User: How does a small helical protein grip a surface where greasy side chains lie among charged ones? The target is an HD domain-containing protein from Liliopsida, and the binder has 93 residues.

Target: MSIVEKFLEEMGLEEGQREEIVAIIKGMGFKNEVSKKYVVEPTLEFGVVQDADRLDAIGAIGIARCFTYGGSKNSTLHDPKILPRDNLSKEKYMSKDEKQTSINHFHEKLFKLKDMMKTEAGKKRAEKRHKFMEDFVAEFYEEWSGRA

Starting binder: MDEVLRKLRILRTSYEIVVELVLKDPKFPEDSYFIVQALYLMYVKEVEKAKKEYDGEFKDFLDFLLEAMKEDSEEFEKKYEEKMKKLKEEENQ

Modelled complex:
């Protein structure tokens, strides 16, 4: 089975969709004949989609998604008396008996995502988005306190 | 609409990541070219599907996304062909 077929299965495409895409790629088959000499280690493509998904949670769109979600849950933007939870476990994070703020989500999760990237290209993209979020959060606190 | 745009962003970002790896890695796996093509086709199909469900400004935006993707795909193909031509020349030396 080709690496393309495996990738499409991992993406969760239905068999009919996979067959259609594979058929189109096979019709481009003149380019296949050039590349016979490589032995491929199979992990790159899996990390790409994980990186893309995590990247969508950070940066400008990620900031917007964070506050849209907070608004839908009637979360306060910020409360200085409510500190970010350190060493947040997955179980403890999902147990929402404790009062939380939208701004704390950056410290609890979003600032950690750049270090979870699987590809070099993903890492470079995440670093840029992370820096943007750091600047946003710093300005947010300045405005909240009245210093900006 | 938001779920459609999220899926398109993930596909587009995935495409950009693989394109970057294919073009910049001197020992790129040949099968990664076909992953770029798979991502391109998935993106185009998703846009075309959405265009059947929406109209007005959102459909115009979807048309813009499709045209931008086609232009970038054409540029990738040119760069890829140049890369493969250089590799073949180095092989023969």
């Amino acid at each position: 089975m080709s690496i393309v077929e495996k990738f499409l299965e991992e993406m969760g495409l239905e068999e009919g969709q996979r067959e259609e895409i594979v058929a189109i790629i096979k019709g481009m088959g003149f380019k296949n004949e050039v590349s016979k000499k490589y032995v491929v280690e199979p992990t790159l493509e899996f990390g790409v989609v994980q990186d893309a998904d995590r990247l969508d949670a950070i940066g400008a769109i990620g900031i917007a998604r964070c506050f849209t979600y907070g608004g839908s849950k009637n979360s306060t933007l910020h409360d200085p008396k409510i500190l970010p939870r350190d060493n947040l476990s997955k179980e403890k994070y999902m147990s929402k008996d404790e009062k939380q703020t939208s701004i704390n989500h950056f410290h609890e999760k979003l600032f950690k995502l750049k270090d979870m990237m699987k590809t070099e290209a993903g890492k470079k993209r995440a670093e840029k988005r992370h820096k943007f979020m750091e600047d946003f959060v710093a300005e947010f606190y300045e405005e909240w306190s009245g210093r900006a | 609409m938001d779920e459609v745009l999220r899926k398109l962003r993930i596909l587009r970002t995935s495409y950009e990541i693989v394109v970057e790896l294919v073009l910049k890695d001197p020992k790129f796996p040949e099968d990664s070219y076909f992953i770029v093509q798979a991502l391109y086709l998935m993106y185009v199909k998703e846009v075309e599907k959405a265009k059947k469900e929406y109209d007005g400004e959102f459909k115009d935006f979807l048309d813009f996304l499709l045209e931008a993707m086609k232009e970038d795909s054409e540029e990738f193909e040119k760069k890829y062909e140049e890369k493969m031509k250089k590799l073949k020349e180095e092989e023969n030396q």

Model: It has to bury nonpolar surface without stranding charges away from water or a partner. All the structures and outcomes here are model predictions, untested by experiment.

User: What does I17Y/L21S do? In the binder's first helix, I17 touches target V48 and R125, and L21 touches target A121.

Model: This mutant is predicted to bind far worse than the starting design, which remains the parent sequence. No reliable pose emerges. Tyrosine may crowd the site, or serine may leave too little nonpolar contact.

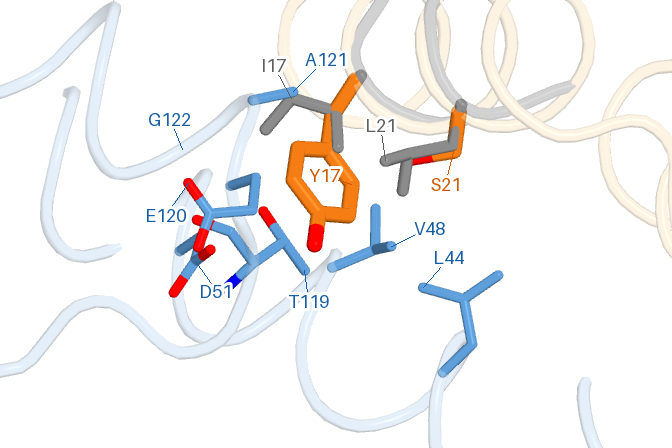
I17Y/L21S is overlaid on the parent pose near target V48 and A121, with old side chains gray, new ones orange and target residues blue. Here and below, any dashes link polar atoms that lie close in one sampled model; the text follows the consensus of the predictions, so the two can differ.

User: And I35D/Q37V, in the second helix? I35 rests on target V4, F7 and E45, and Q37 on target I25 and M28.

Model: It scores level with the parent sequence and is not kept. D35 sits against the like-charged target E45, and V37 only grazes target L8. The binder shifts, perhaps accommodating an otherwise awkward charge.

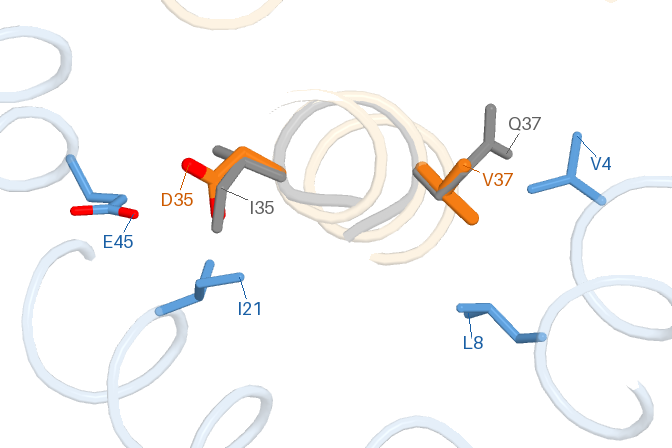
I35D/Q37V is shown near target L8 and E45, with the parent overlaid on the new pose.

User: What about E20V/P29M? Binder E20 touches target A121 and forms a salt bridge with target R125, while loop residue P29 brushes target V40.

Model: The pair is expected to hurt, so it is dropped. V20 still meets A121, and M29 only brushes V40. Losing the salt bridge is a plausible cause, though binder I17 also loses touch with R125.

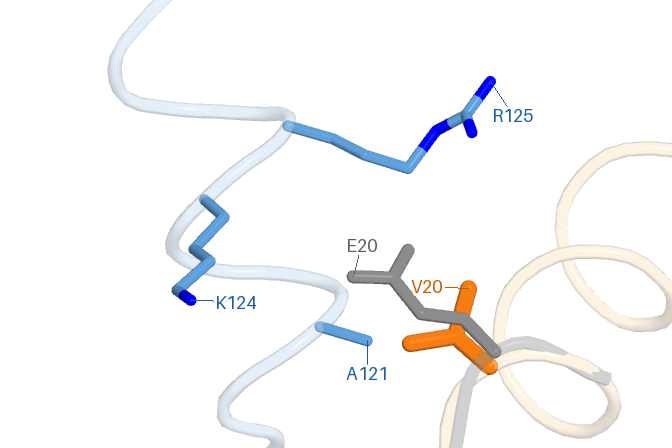
E20V is shown beside target A121, K124 and R125.

User: How does R9K/K45L fare? Binder R9 pairs with target D56, close to the positive target R65, and binder K45 pairs with target E20.

Model: Predicted binding is about the same, and the parent sequence stays. K9 preserves the bridge to D56, suggesting that either positive side chain can serve. In a shifted pose, L45 trades its salt bridge for contact with target V4 and F7.

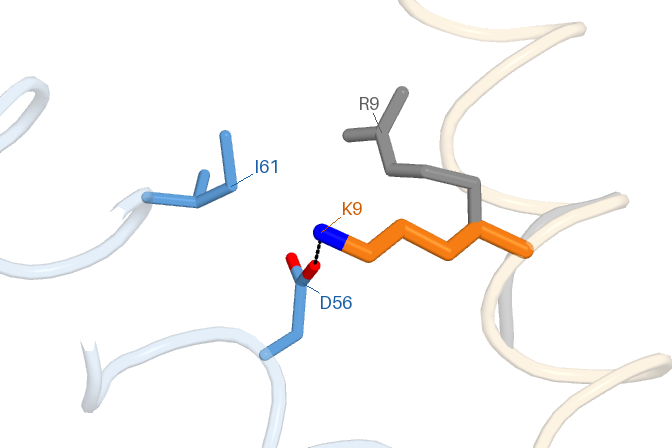
R9K is shown near target D56 and I61, with the parent overlaid on the new pose.

User: What happens with S14A/P29H? Binder S14 lightly touches target V48, V49 and A52, and P29 brushes target V40.

Model: This mutant is more likely to bind, by the model, and becomes the parent sequence. A14 nestles against V48 and V49, H29 meets target L44, and the binder repositions. Alanine favors helices and removes a hydroxyl from greasy surroundings, which may help, but either change could be responsible.

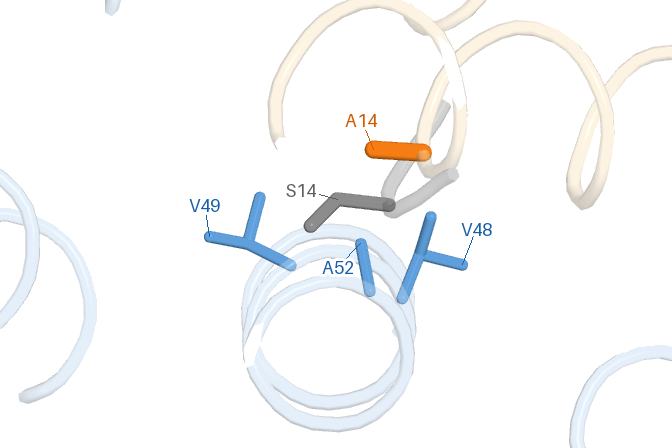
S14A is shown facing target V48, V49 and A52.

User: And E20R/K24P? Binder E20 now touches target A121 and bridges to target K124 and R125, while binder K24 pairs with target E120.

Model: It scores far below the parent sequence and is discarded. R20 puts a positive charge beside R125, P24 has no lasting contact, and the pose moves. Charge reversal probably costs something, and proline may also distort the helix.

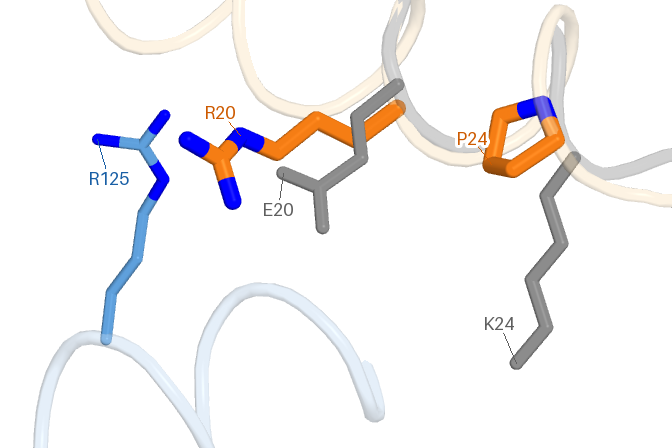
E20R/K24P is shown near target R125, with the parent overlaid on the new pose.

User: What of S32M/I35L? Binder S32 grazes target L44, and I35 lies against target L44 and E45.

Model: Together they are expected to help, and both enter the parent sequence. M32 lies along L44 and E45, while L35 keeps E45. Methionine probably covers nonpolar surface that serine cannot reach, including the stem of the glutamate, though its share is not isolated.

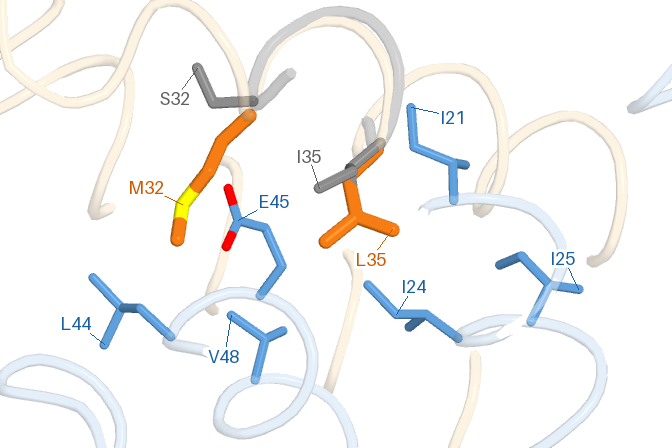
S32M/I35L is shown near target L44, E45 and V48, with the parent overlaid on the new pose.

User: How about E3T/L21F? Binder E3 has no stable target contact, and L21 sits on target T119 and A121.

Model: The mutant is far less likely to bind, by the model, and is set aside without a dependable pose. Since E3 makes no lasting contact, suspicion falls on the ring at 21, which may be too bulky there.

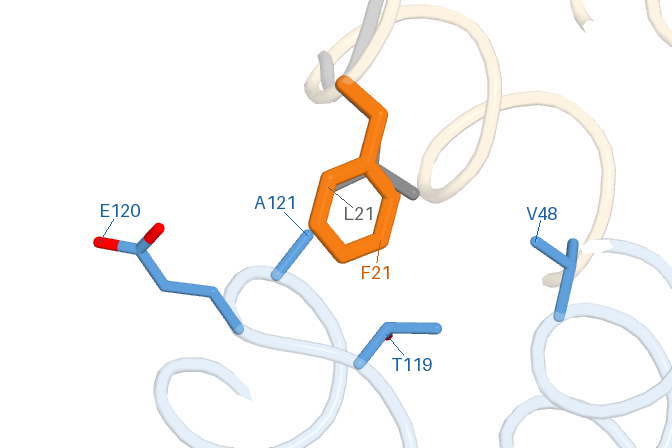
L21F is overlaid on the parent pose near target T119, E120 and A121.

User: And H29L/M32R? Binder H29 now only skims target L44, while M32 covers target L44 and E45.

Model: This one is predicted to bind worse and is not adopted. The binder shifts, leaving L29 without a steady partner. R32 keeps L44 but forms no salt bridge with E45, so its charge may bring a cost without a reward.

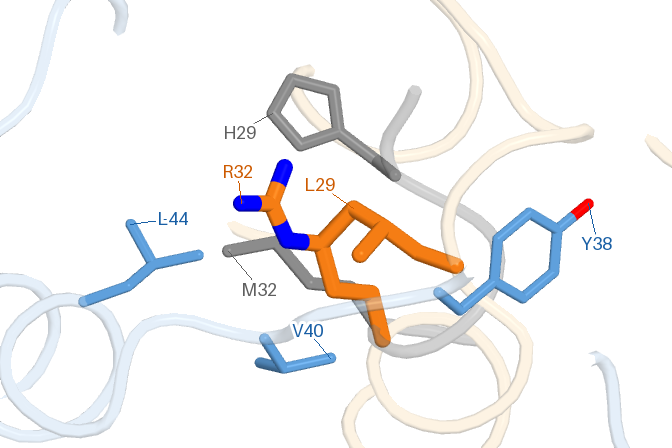
H29L/M32R is shown near target Y38, V40 and L44, with the parent overlaid on the new pose.

User: What does I17R/L39D do? Binder I17 contacts target V48, D51 and R125, and L39 just reaches target M28.

Model: These changes are expected to hurt badly, and the parent sequence stands. No trustworthy pose is found. Both put charges into largely nonpolar surroundings, and R17 might also repel R125.

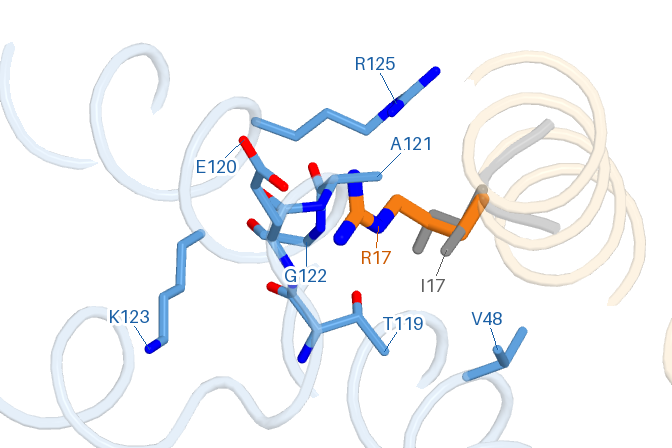
I17R is overlaid on the parent pose near target V48, A121 and R125.

User: What about R9G/L35E? Binder R9 pairs with target D56 and touches target I61, and L35 rests on target E45.

Model: It scores far below the parent sequence, yields no convincing pose and is dropped. Glycine cannot bridge to D56 and tends to loosen helices. E35 might repel E45, but aspartate was tolerated at 35 in an earlier background, so charge alone is a doubtful explanation.

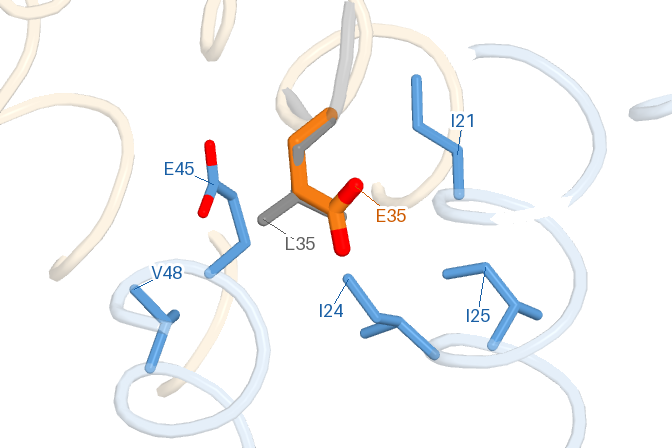
L35E is overlaid on the parent pose near target I25, E45 and V48.

User: And I17M/L39V? Again, binder I17 meets target V48, D51 and R125, and L39 grazes target M28.

Model: By the model, this mutant is less likely to bind, so it is left behind. M17 reaches target V48, L55, A121 and R125, and V39 meets target F7. The pose shifts, however, and binder T13, E20 and L21 each lose a contact, which may outweigh the gains.

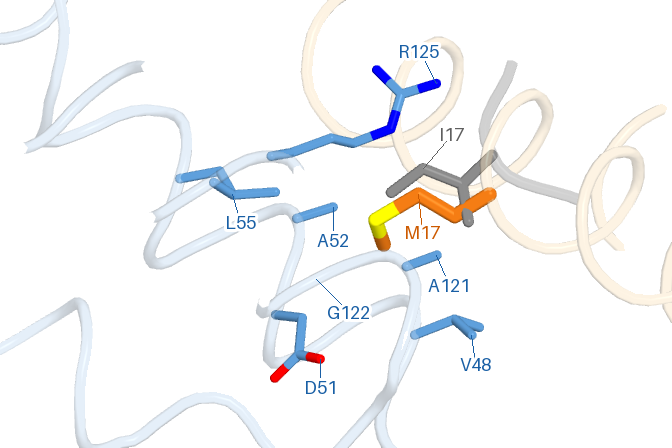
I17M is shown among target V48, L55, A121 and R125.

User: How does R9N/L39I compare? Binder R9 has its bridge to target D56 and contact with target I61, and L39 its light touch on target M28.

Model: It is predicted to bind worse and is not kept. N9 hydrogen-bonds to D56, and I39 has no steady contact. A neutral amide may be a poor substitute for the positive charge, even though binder R6 now pairs with D56.

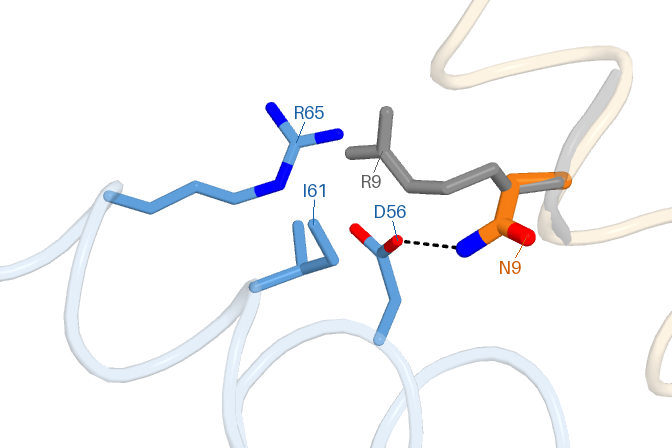
R9N is shown beside target D56, I61 and R65.

User: What happens with V18A/D31M? Binder V18 leans on target V48, and D31 hovers at the edge of target Q17 and E45.

Model: The mutant scores above the parent sequence and replaces it. A18 barely reaches V48, but M31 lies against target Q17, E20, I21 and E45. Binder M32 gains target V48 and a backbone hydrogen bond with E45. Swapping an acid for a flexible nonpolar chain near two glutamates is a likely benefit, though the smaller A18 may contribute.

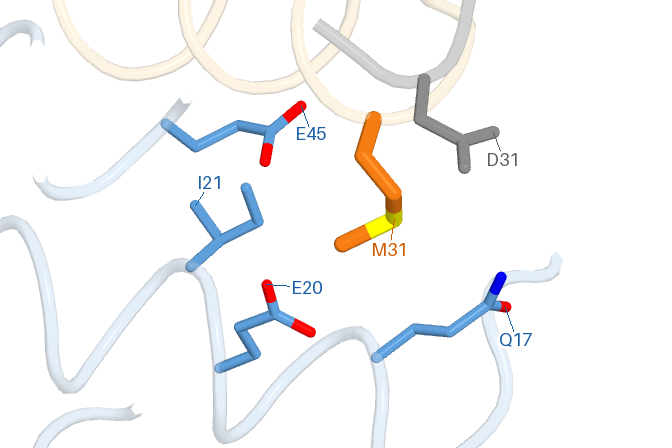
D31M is shown among target Q17, E20, I21 and E45.

User: And F34E/L35V? Binder F34 sits on target L8, M11 and L13, and L35 on target E45 and V48.

Model: The pair is expected to hurt and is not carried forward. E34 finds no stable partner, and V35 keeps only E45. A charged side chain probably suits the greasy patch less well than the ring does.

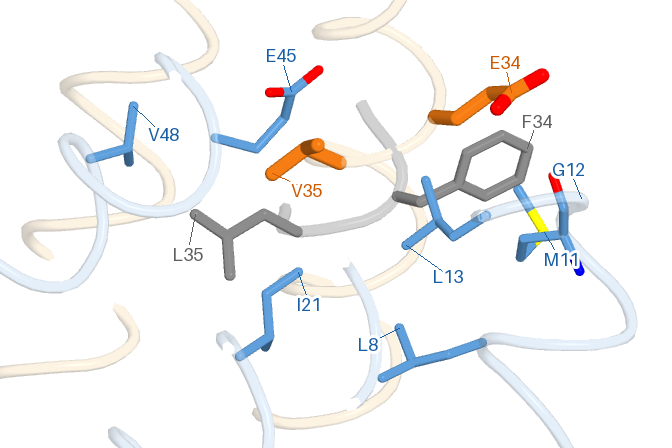
F34E/L35V is shown near target L8, M11, L13, E45 and V48.

User: What about A14K/F34L? Binder A14 now lightly touches target M28, V48, V49 and A52, and F34 covers target L8, M11 and L13.

Model: It is predicted to bind much worse, so the parent sequence holds. K14 presses on V49 and A52, while L34 meets target M11, L13 and I21. Binder I10 loses target A52 and D53, suggesting that lysine wedges the first helix away, though losing the ring may also matter.

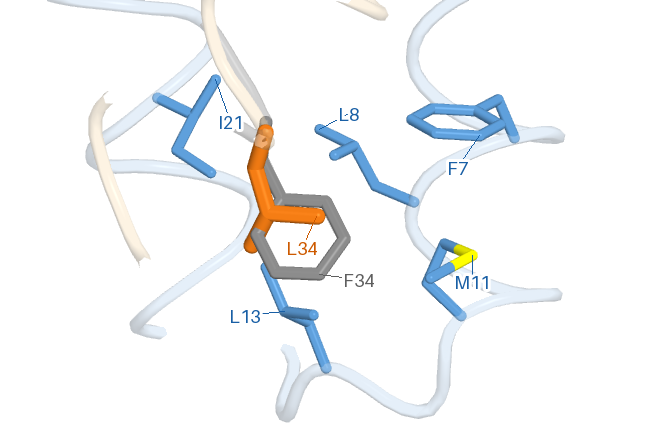
F34L is shown among target F7, L8, M11, L13 and I21.

User: And K7P/R9G? Binder K7 lies on target F30, and R9 pairs with target D56.

Model: This mutant scores far below the parent sequence and is dropped. P7 loses F30, G9 hardly reaches D56, and binder L11 loses target M28 and F30. Proline and glycine both tend to destabilize helices, which could explain the wider loss.

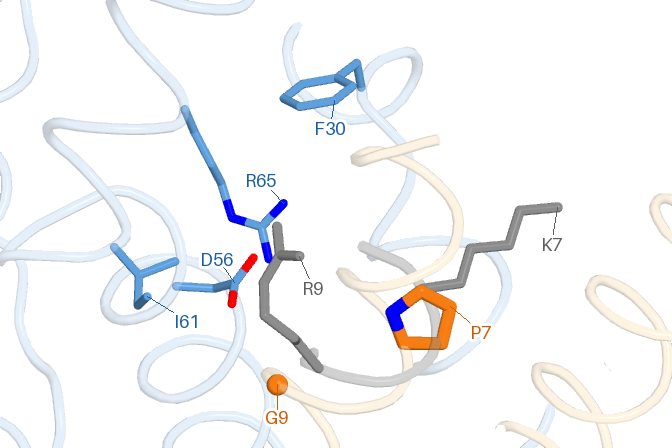
K7P/R9G is shown near target F30, D56, I61 and R65.

User: Which design comes out best?

Model: The one carrying S14A/V18A/P29H/D31M/S32M/I35L. It is predicted to bind far better than the starting design, with a confidently modelled interface.

Final binder: MDEVLRKLRILRTAYEIAVELVLKDPKFHEMMYFLVQALYLMYVKEVEKAKKEYDGEFKDFLDFLLEAMKEDSEEFEKKYEEKMKKLKEEENQ

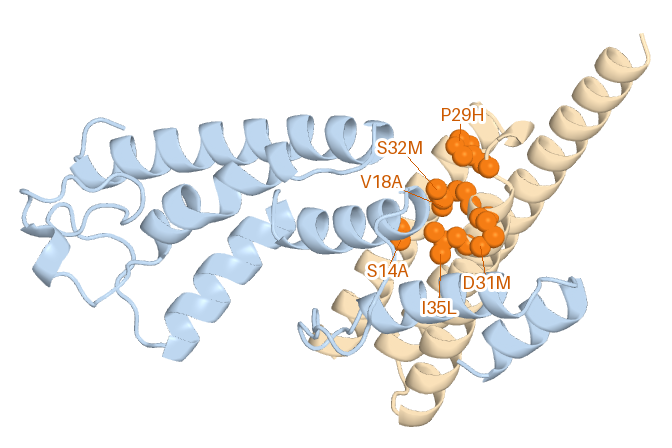
The final complex shows the target in pale blue and the binder in pale orange, with side chains that differ from the start as orange spheres.

User: So what does this target want from a binder?

Model: The predictions favor two helices with nonpolar faces and well-placed charges, though paired changes leave individual preferences uncertain. On the first helix, binder I10, L11, I17 and L21 cover target F30, M28, A52, V48 and T119, with small alanines at 14 and 18. A positive residue at 9 faces target D56, an acid at 20 faces target R125, and a lysine at 24 faces target E120.

On the second helix, they favor methionines at 31 and 32 and leucine at 35 around target E45, and phenylalanine at 34 on target L8, M11 and L13. Binder A38, L39, L41 and M42 cover target V4, F7, I25 and M28.

They disfavor proline or glycine in the first helix, rings at 17 or 21, a long charged chain at 14 or 17, an acid at 34 or 39, and giving up the charge at 9 or 20.